Side-chain preferences of a nanobody directed against a DUF4440 domain-containing protein

Target, a DUF4440 domain-containing protein from Actinomycetes: MTTPSTSRDAHRPAGSAEDRAAVWSALLDIYAGFTAGDRERIDRRIHPEATIWDSAAPELLFGRADLDRIRAERPVGPDAPVVTGIHASDEVIDIWDDTALARYSLRVDFAPAADGTVQPSEHIRNTAVARRFPEGWLVVHNHEDVLA

Starting binder, a 125-residue nanobody (VHH): EVQLVESGGGVVQPGGSLRLSCAASGFTFSSYGMSWVRQAPGKGPEWVSSISSDGSETLYADSVKGRFTISRDNSKNTLYLQMNSLRPEDTALYYCARDNGRFSVYGMGGYFDHSSQGTLVTVSS

Structure prediction before any mutation:
Amino acid sequence: MTTPSTSRDAHRPAGSAEDRAAVWSALLDIYAGFTAGDRERIDRRIHPEATIWDSAAPELLFGRADLDRIRAERPVGPDAPVVTGIHASDEVIDIWDDTALARYSLRVDFAPAADGTVQPSEHIRNTAVARRFPEGWLVVHNHEDVLA
Amino acid sequence: EVQLVESGGGVVQPGGSLRLSCAASGFTFSSYGMSWVRQAPGKGPEWVSSISSDGSETLYADSVKGRFTISRDNSKNTLYLQMNSLRPEDTALYYCARDNGRFSVYGMGGYFDHSSQGTLVTVSS
């Protein structure tokens, strides 16, 4: 076969269409929760002990404790970036029983800065691991890789 | 090396005043927003106030509005917090923090990439 790394049609352990949709819905709920300012909607899709390579943070974030810390420290203030849109697409999801590997693209749009300067969109490659729990699929890891 | 060094803490009676300073070095101070955060004994951090990179915009937590004033002098690379009408509940370790200007979905806002060690403010009742 030709180069499998360039083909979306390469055979993979895709799982059922129903399971892939449930995993994708859980990931989309995170971004919908952010857009709505709804912490609970975000957090119910993230395992309390999940690890995150957040694009803003140089260190690996550990679980709800680190998320609660950075949220408590951060104002919604004059230098906080103002997001006007967040768009997830191009998902590729592989499933082994109760474990899912999702790769997808994320585009984050911003309002102009306070001085009127146009803020270019961020383009991010995401790698997420989710696992099946009684309450549904939960993210146990996400890595955000911001493109230059 | 980014450094943030604060000073001005101490013991003060209720109704008193203190002025905290935070001296910055190792980066272009005027390019970054700055904040004050406090942590009372046995409690988690609590955001106090923020100021934009050019000093033109300020924000305050409701608990300190009208009593605290944040300011900066970009020619001296220094951040200030004037604290008036101090109350026992203002007792905390106060530290300054630099906003790295980046977005965090999981943090639901910006992110502080550097913080000072803190200076203790004690308001005796």

The site combined a hydrophobic region, including target Tyr31, Phe34, Ile46 and Ile52, with a loop at Asp54–Glu59 and a helix running into the proline-rich Arg74–Pro81 loop. The binder engaged it chiefly through its third hypervariable loop. Residues are numbered sequentially along each chain, not by an antibody scheme, and all substitutions are in the binder. Nothing was measured experimentally; structures and binding effects were both computed. Each design was compared with the parent sequence, the best obtained up to that point.

1. The first design carried p.Arg102Trp + p.Gly110Lys. Binder Arg102 had rested against target Ala56, while Gly110 had no steady partner. The variant was predicted to bind the target far worse. It could not be placed reliably, so contacts offered no explanation, although a bulky indole or the loss of a flexible glycine may have disturbed the loop.

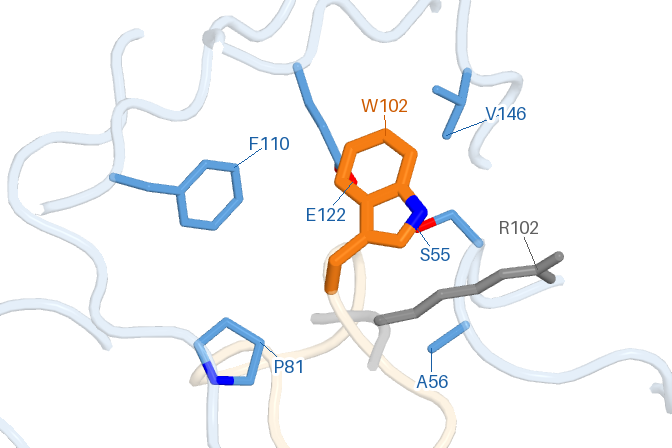
The p.Arg102Trp variant laid onto the parent pose, with the old side chain gray, the new one orange and target residues, including Ala56 and Glu122, blue. The close-ups each come from a single predicted structure, whose polar contacts are dashed; the text follows the consensus of the predictions, so the two can differ.

2. Here p.Tyr106Phe + p.Met108Trp was examined. Binder Tyr106 had contacted target Ile46, Ile52 and Glu144 and hydrogen-bonded to Asn142 and, through its backbone, Arg71. Binder Met108 had lain against target Gly37, Arg39 and Ile42. Predicted binding was diminished. No dependable pose emerged; removal of the tyrosine hydroxyl and added bulk at position 108 were both plausible causes.

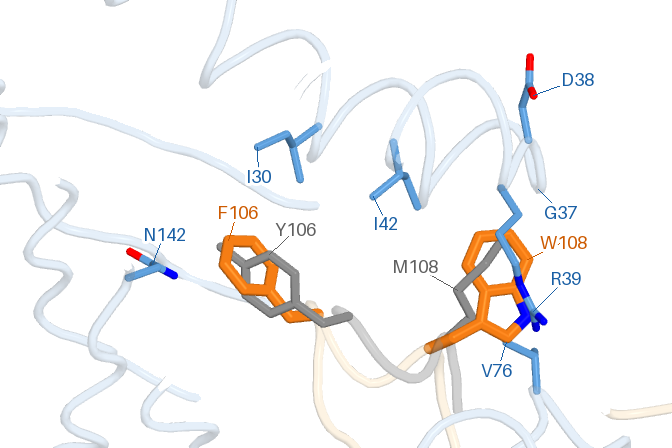
Substitutions p.Tyr106Phe + p.Met108Trp with target Gly37, Arg39, Ile42 and Asn142.

3. The next design combined p.Tyr32Asn + p.Met108Phe + p.Tyr111Leu. Besides the methionine, it replaced a tyrosine that had grazed target Asp79 and another, binder Tyr111, that had covered target Ala56–Pro58 and Ile70 and hydrogen-bonded to Glu59. In their presence, modelled binding appeared diminished. The complex was too uncertain to implicate any one substitution.

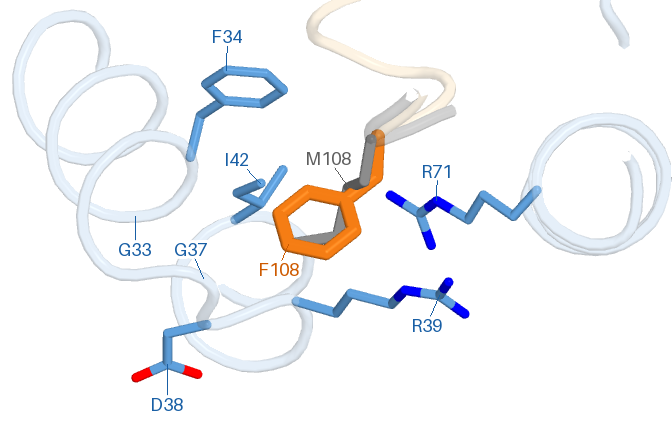
Substitution p.Met108Phe with target Gly37, Arg39 and Ile42.

4. In p.Asp99Glu + p.Tyr111Met, binder Tyr111 was replaced along with Asp99, which had only brushed target Ala80. The computed verdict on binding was steady, and the parent sequence was retained. Binder Glu99 reached target Pro75, while binder Met111 kept target Ala56, Ala57 and Ile70 but lost Pro58 and Glu59. A long nonpolar side chain may have sufficed here, unless the glutamate offset a loss.

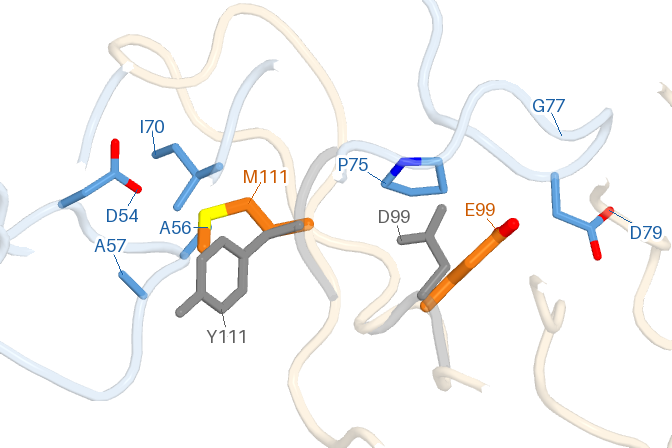
Substitutions p.Asp99Glu + p.Tyr111Met with target Ala56, Ala57, Ile70 and Pro75.

5. The set p.Asp99Gly + p.Gly110Asp + p.Tyr111Asn altered the same two positions and the non-contacting glycine. In this variant, the binder's predicted hold on the target was weaker. No reliable arrangement was found. A short, polar asparagine would plausibly cover target Ala56, Ala57 and Ile70 less well than tyrosine or methionine, but its effect was not isolated.

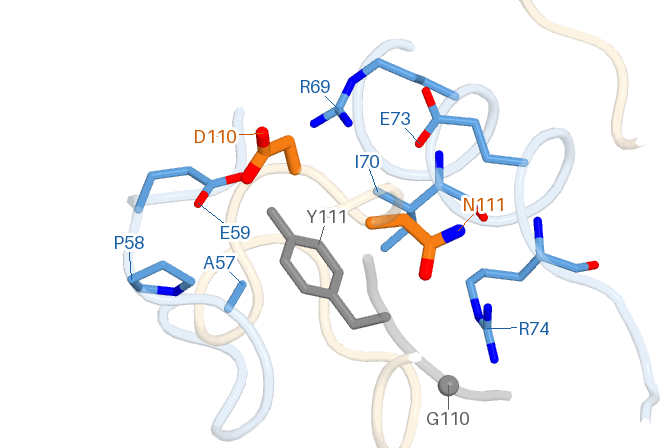
Substitutions p.Gly110Asp + p.Tyr111Asn laid onto the parent pose, with target Ala57, Glu59 and Ile70.

6. Three hydrophobic residues changed in p.Phe103Val + p.Val105Met + p.Met108Gln. Binder Phe103 had contacted target Phe34, Val83, Val108 and Phe110, and binder Val105 had met target Tyr31 and Phe34. Benchmarked against the parent sequence, the variant ranked lower for predicted binding. Its pose was unresolved, leaving the responsible substitution unknown.

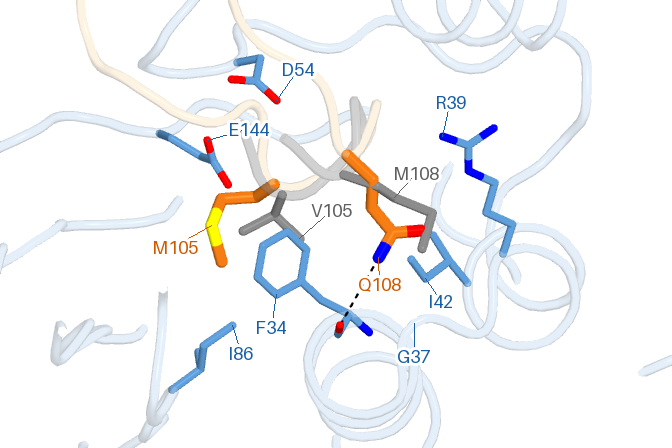
Substitutions p.Val105Met + p.Met108Gln with target Phe34, Gly37, Arg39 and Ile42.

7. The pair p.Gly33His + p.Asn100Trp enlarged a glycine that had skimmed target Asp79 and an asparagine hydrogen-bonded to the backbone of target Ala56. The variant was predicted to bind worse. New contacts could not be assigned, though crowding by either ring was conceivable.

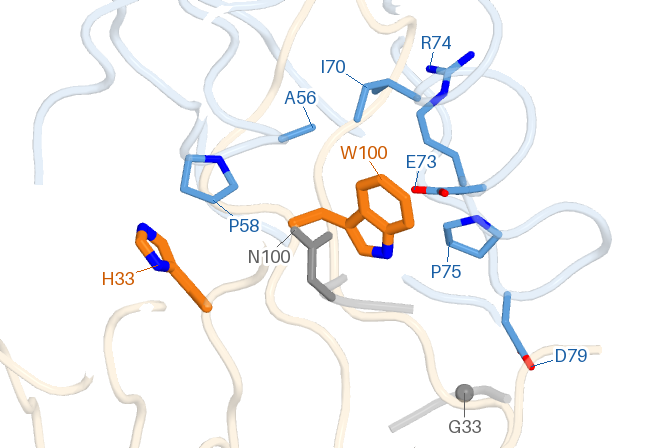
Substitutions p.Gly33His + p.Asn100Trp with target Ala56, Pro58 and Asp79.

8. Here p.Ser50Asp + p.Ile51Arg was examined, at two positions without steady target contacts. Predicted binding was enhanced, and both substitutions were carried forward. Binder Asp50 lightly touched target Gly77 and Pro78, whereas binder Arg51 found no partner. These contacts explained little, but subsequent models showed a salt bridge from the aspartate to target Arg74, suggesting a useful polar interaction with that loop.

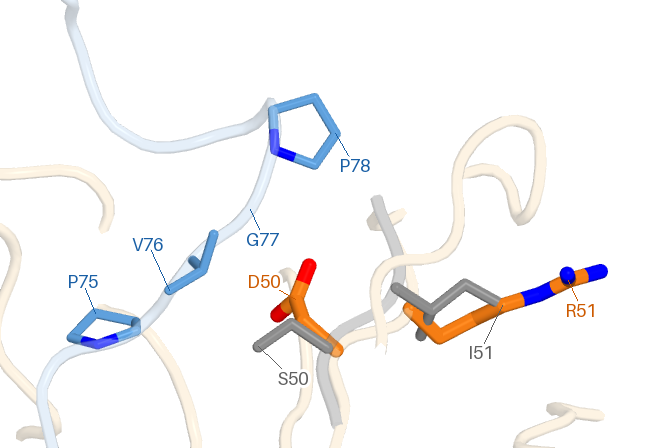
Substitutions p.Ser50Asp + p.Ile51Arg with target Pro75, Val76, Gly77 and Pro78.

9. The new parent sequence received p.Ser53Arg + p.Phe103Val. The serine had hydrogen-bonded to target Asp79 through both backbone and side chain, and the phenylalanine had occupied the patch around target Phe34. With these substitutions, modelled binding appeared enhanced, and both were kept. Binder Arg53 preserved the backbone bond and lay along target Asp79, binder Val103 retained target Phe34 and Val83, and binder Arg102 gained a salt bridge to target Glu122. Better charge pairing may have contributed, and valine was evidently tolerated at position 103 in this setting.

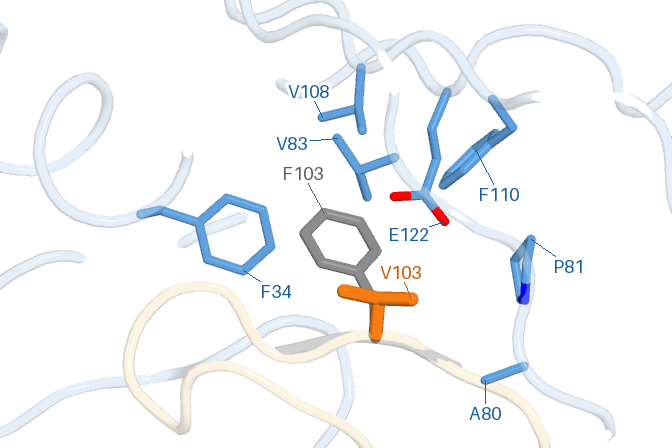
Substitution p.Phe103Val with target Phe34, Val83, Phe110 and Glu122.

10. Next came p.Asp50Ser + p.Tyr106Leu + p.Met108Trp. The aspartate had paired with target Arg74 and touched Pro78, the tyrosine had sat among target Ile30, Ile46, Ile52, Leu67 and Asn142, and the methionine had covered target Gly37–Arg39 and Ile42. The computed verdict was that binding worsened greatly. No trustworthy pose remained; losing both a carboxylate and a hydrogen-bonding ring may have been costly.

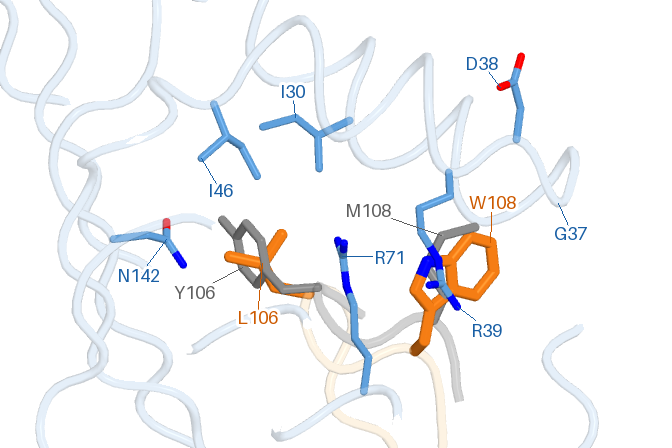
Substitutions p.Tyr106Leu + p.Met108Trp with target Ile30, Arg39, Ile46 and Asn142.

11. The set p.Val103Leu + p.Tyr106Leu + p.Met108Trp repeated two of those substitutions, kept binder Asp50 and lengthened the valine beside target Phe34 and Val83. The binder's predicted hold was far weaker. Binder Leu103 added target Val108 and Phe110, and binder Trp108 added target Phe34 and Arg71, but binder Leu106 lost target Ile30, Leu67 and Asn142. Extra contacts elsewhere apparently could not compensate for an underfilled tyrosine pocket, although the larger side chains might themselves have been harmful.

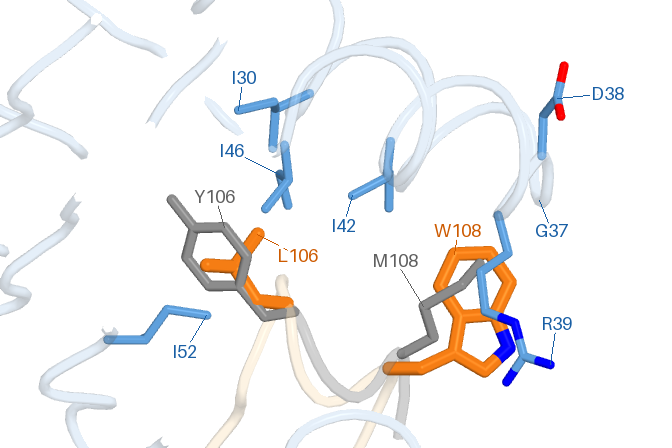
Substitutions p.Tyr106Leu + p.Met108Trp with target Ile30, Ile42, Ile46 and Ile52.

12. In p.Ser35Gly + p.Arg51Ile + p.Asn100Ser, the outgoing serine had grazed target Arg74, the arginine had lacked a partner, and the asparagine had bonded to the backbone of target Ala56. Benchmarked against the parent sequence, the variant ranked far higher for predicted binding and replaced it. None of the new residues touched the target steadily. Elsewhere, binder Pro45, Trp47 and Asp50 gained contacts with target Arg69, Val76 and Pro75, respectively, while losses included the salt bridge to target Arg74. The benefit was probably indirect, perhaps a better seating of the target loop.

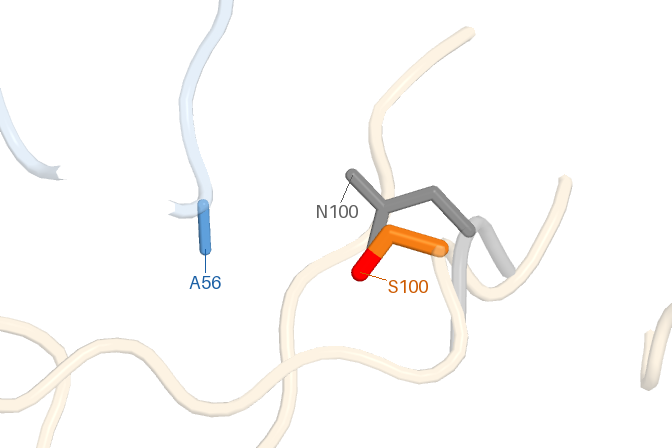
Substitution p.Asn100Ser with target Ala56.

13. The pair p.Asp50Ser + p.Met108Trp left binder Tyr106 intact. The aspartate had hydrogen-bonded to the backbone of target Val76 and Gly77, and the methionine's contacts now extended to target Arg71. The variant was predicted to bind far worse. Binder Ser50 kept only the bond to target Val76, whereas binder Trp108 preserved the methionine's contacts and added target Phe34. A looser grip on the loop was a likely cause, though strain from the tryptophan could not be excluded.

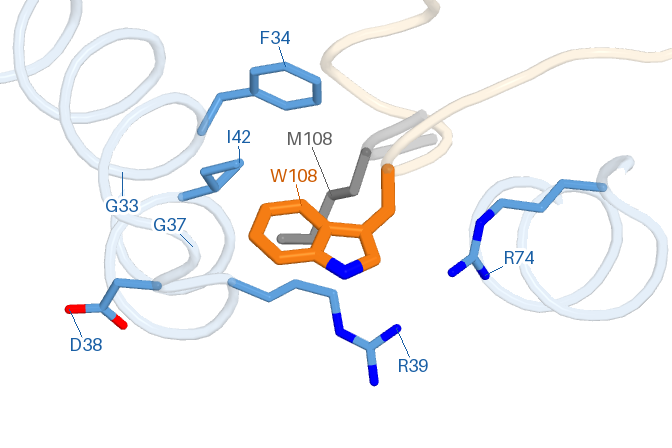
Substitution p.Met108Trp with target Phe34, Gly37, Arg39 and Ile42.

14. Here p.Asp99Lys + p.Val103Met was examined. Binder Asp99 had rested on target Pro75, and binder Val103 on target Phe34, Pro81 and Val83. Predicted binding was greatly diminished. With no credible pose, charge reversal near target Arg74 and poor accommodation of the methionine remained conjectures.

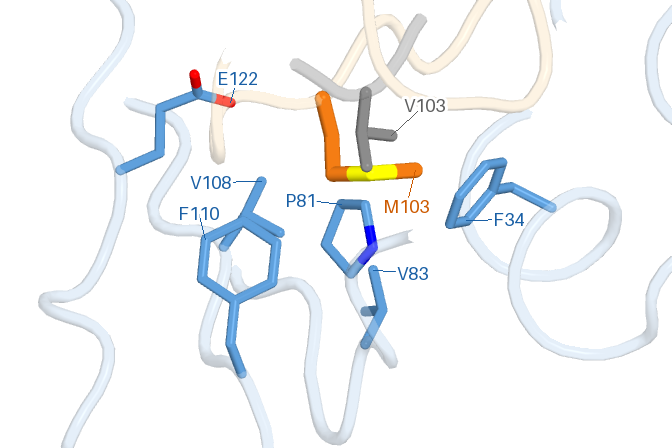
Substitution p.Val103Met with target Phe34, Pro81 and Val83.

15. The set p.Val105Tyr + p.Met108Tyr + p.Phe112Ser replaced the valine against target Tyr31 and Phe34, the methionine against target Gly37–Arg39, and the phenylalanine against target Glu73–Pro75. In its presence, modelled binding appeared greatly diminished. The pose shifted: binder Tyr105 hydrogen-bonded to target Glu122, binder Tyr108 moved to target Asp54 and its neighbours, and binder Ser112 had no steady contact. Binder Pro45 and Trp47 lost their hold on the target helix, suggesting that the added rings, the missing phenylalanine or both had dislodged the framework.

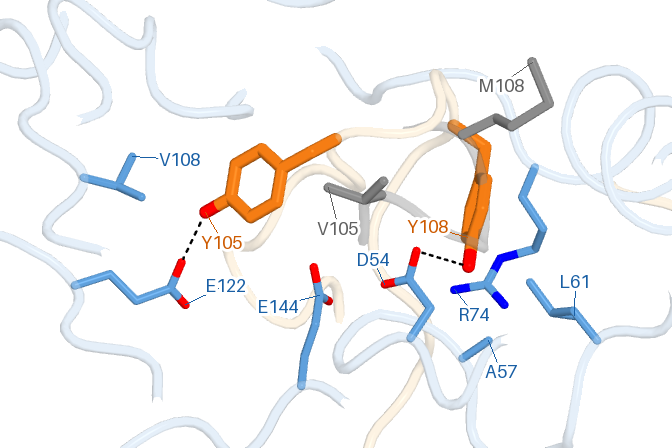
Substitutions p.Val105Tyr + p.Met108Tyr, with the parent laid onto the new pose, beside target Asp54, Arg74 and Glu122.

Design 12 was the best overall, with predicted binding far better than that of the starting binder and a confidently modelled interface. It differed from the start by p.Ser35Gly + p.Ser50Asp + p.Ser53Arg + p.Asn100Ser + p.Phe103Val, with Ile51 restored.

Final sequence: EVQLVESGGGVVQPGGSLRLSCAASGFTFSSYGMGWVRQAPGKGPEWVSDISRDGSETLYADSVKGRFTISRDNSKNTLYLQMNSLRPEDTALYYCARDSGRVSVYGMGGYFDHSSQGTLVTVSS

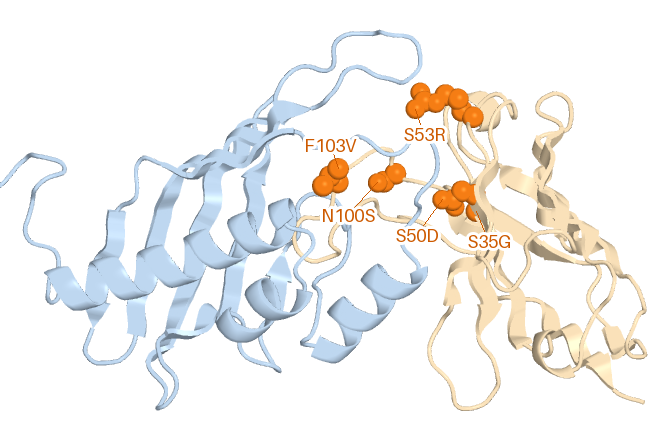
The whole final complex, with the target pale blue, the binder pale orange and side chains differing from the start as orange spheres.

The predictions favored a binder that engaged both the hydrophobic region and the proline-rich loop. The first role fell to binder Tyr106, whose ring lay among target isoleucines and hydrogen-bonded to target Asn142, along with compact valines at 103 and 105 and a flexible methionine at 108. The second fell to binder Asp50, bonded to the backbone of target Val76 and Gly77, and binder Arg53, paired with target Asp79. Binder Phe112 covered target Glu73–Pro75, and position 111 accepted tyrosine or, alongside Glu99, methionine. Small residues at binder positions 35 and 100 were favored together with Ile51.

The predictions disfavored combinations that placed an aromatic ring at binder position 108, replaced Tyr106 or Gly110, enlarged Val105, removed Asp50 or put lysine at 99. Because every design carried several substitutions, these preferences describe combinations more securely than individual residues.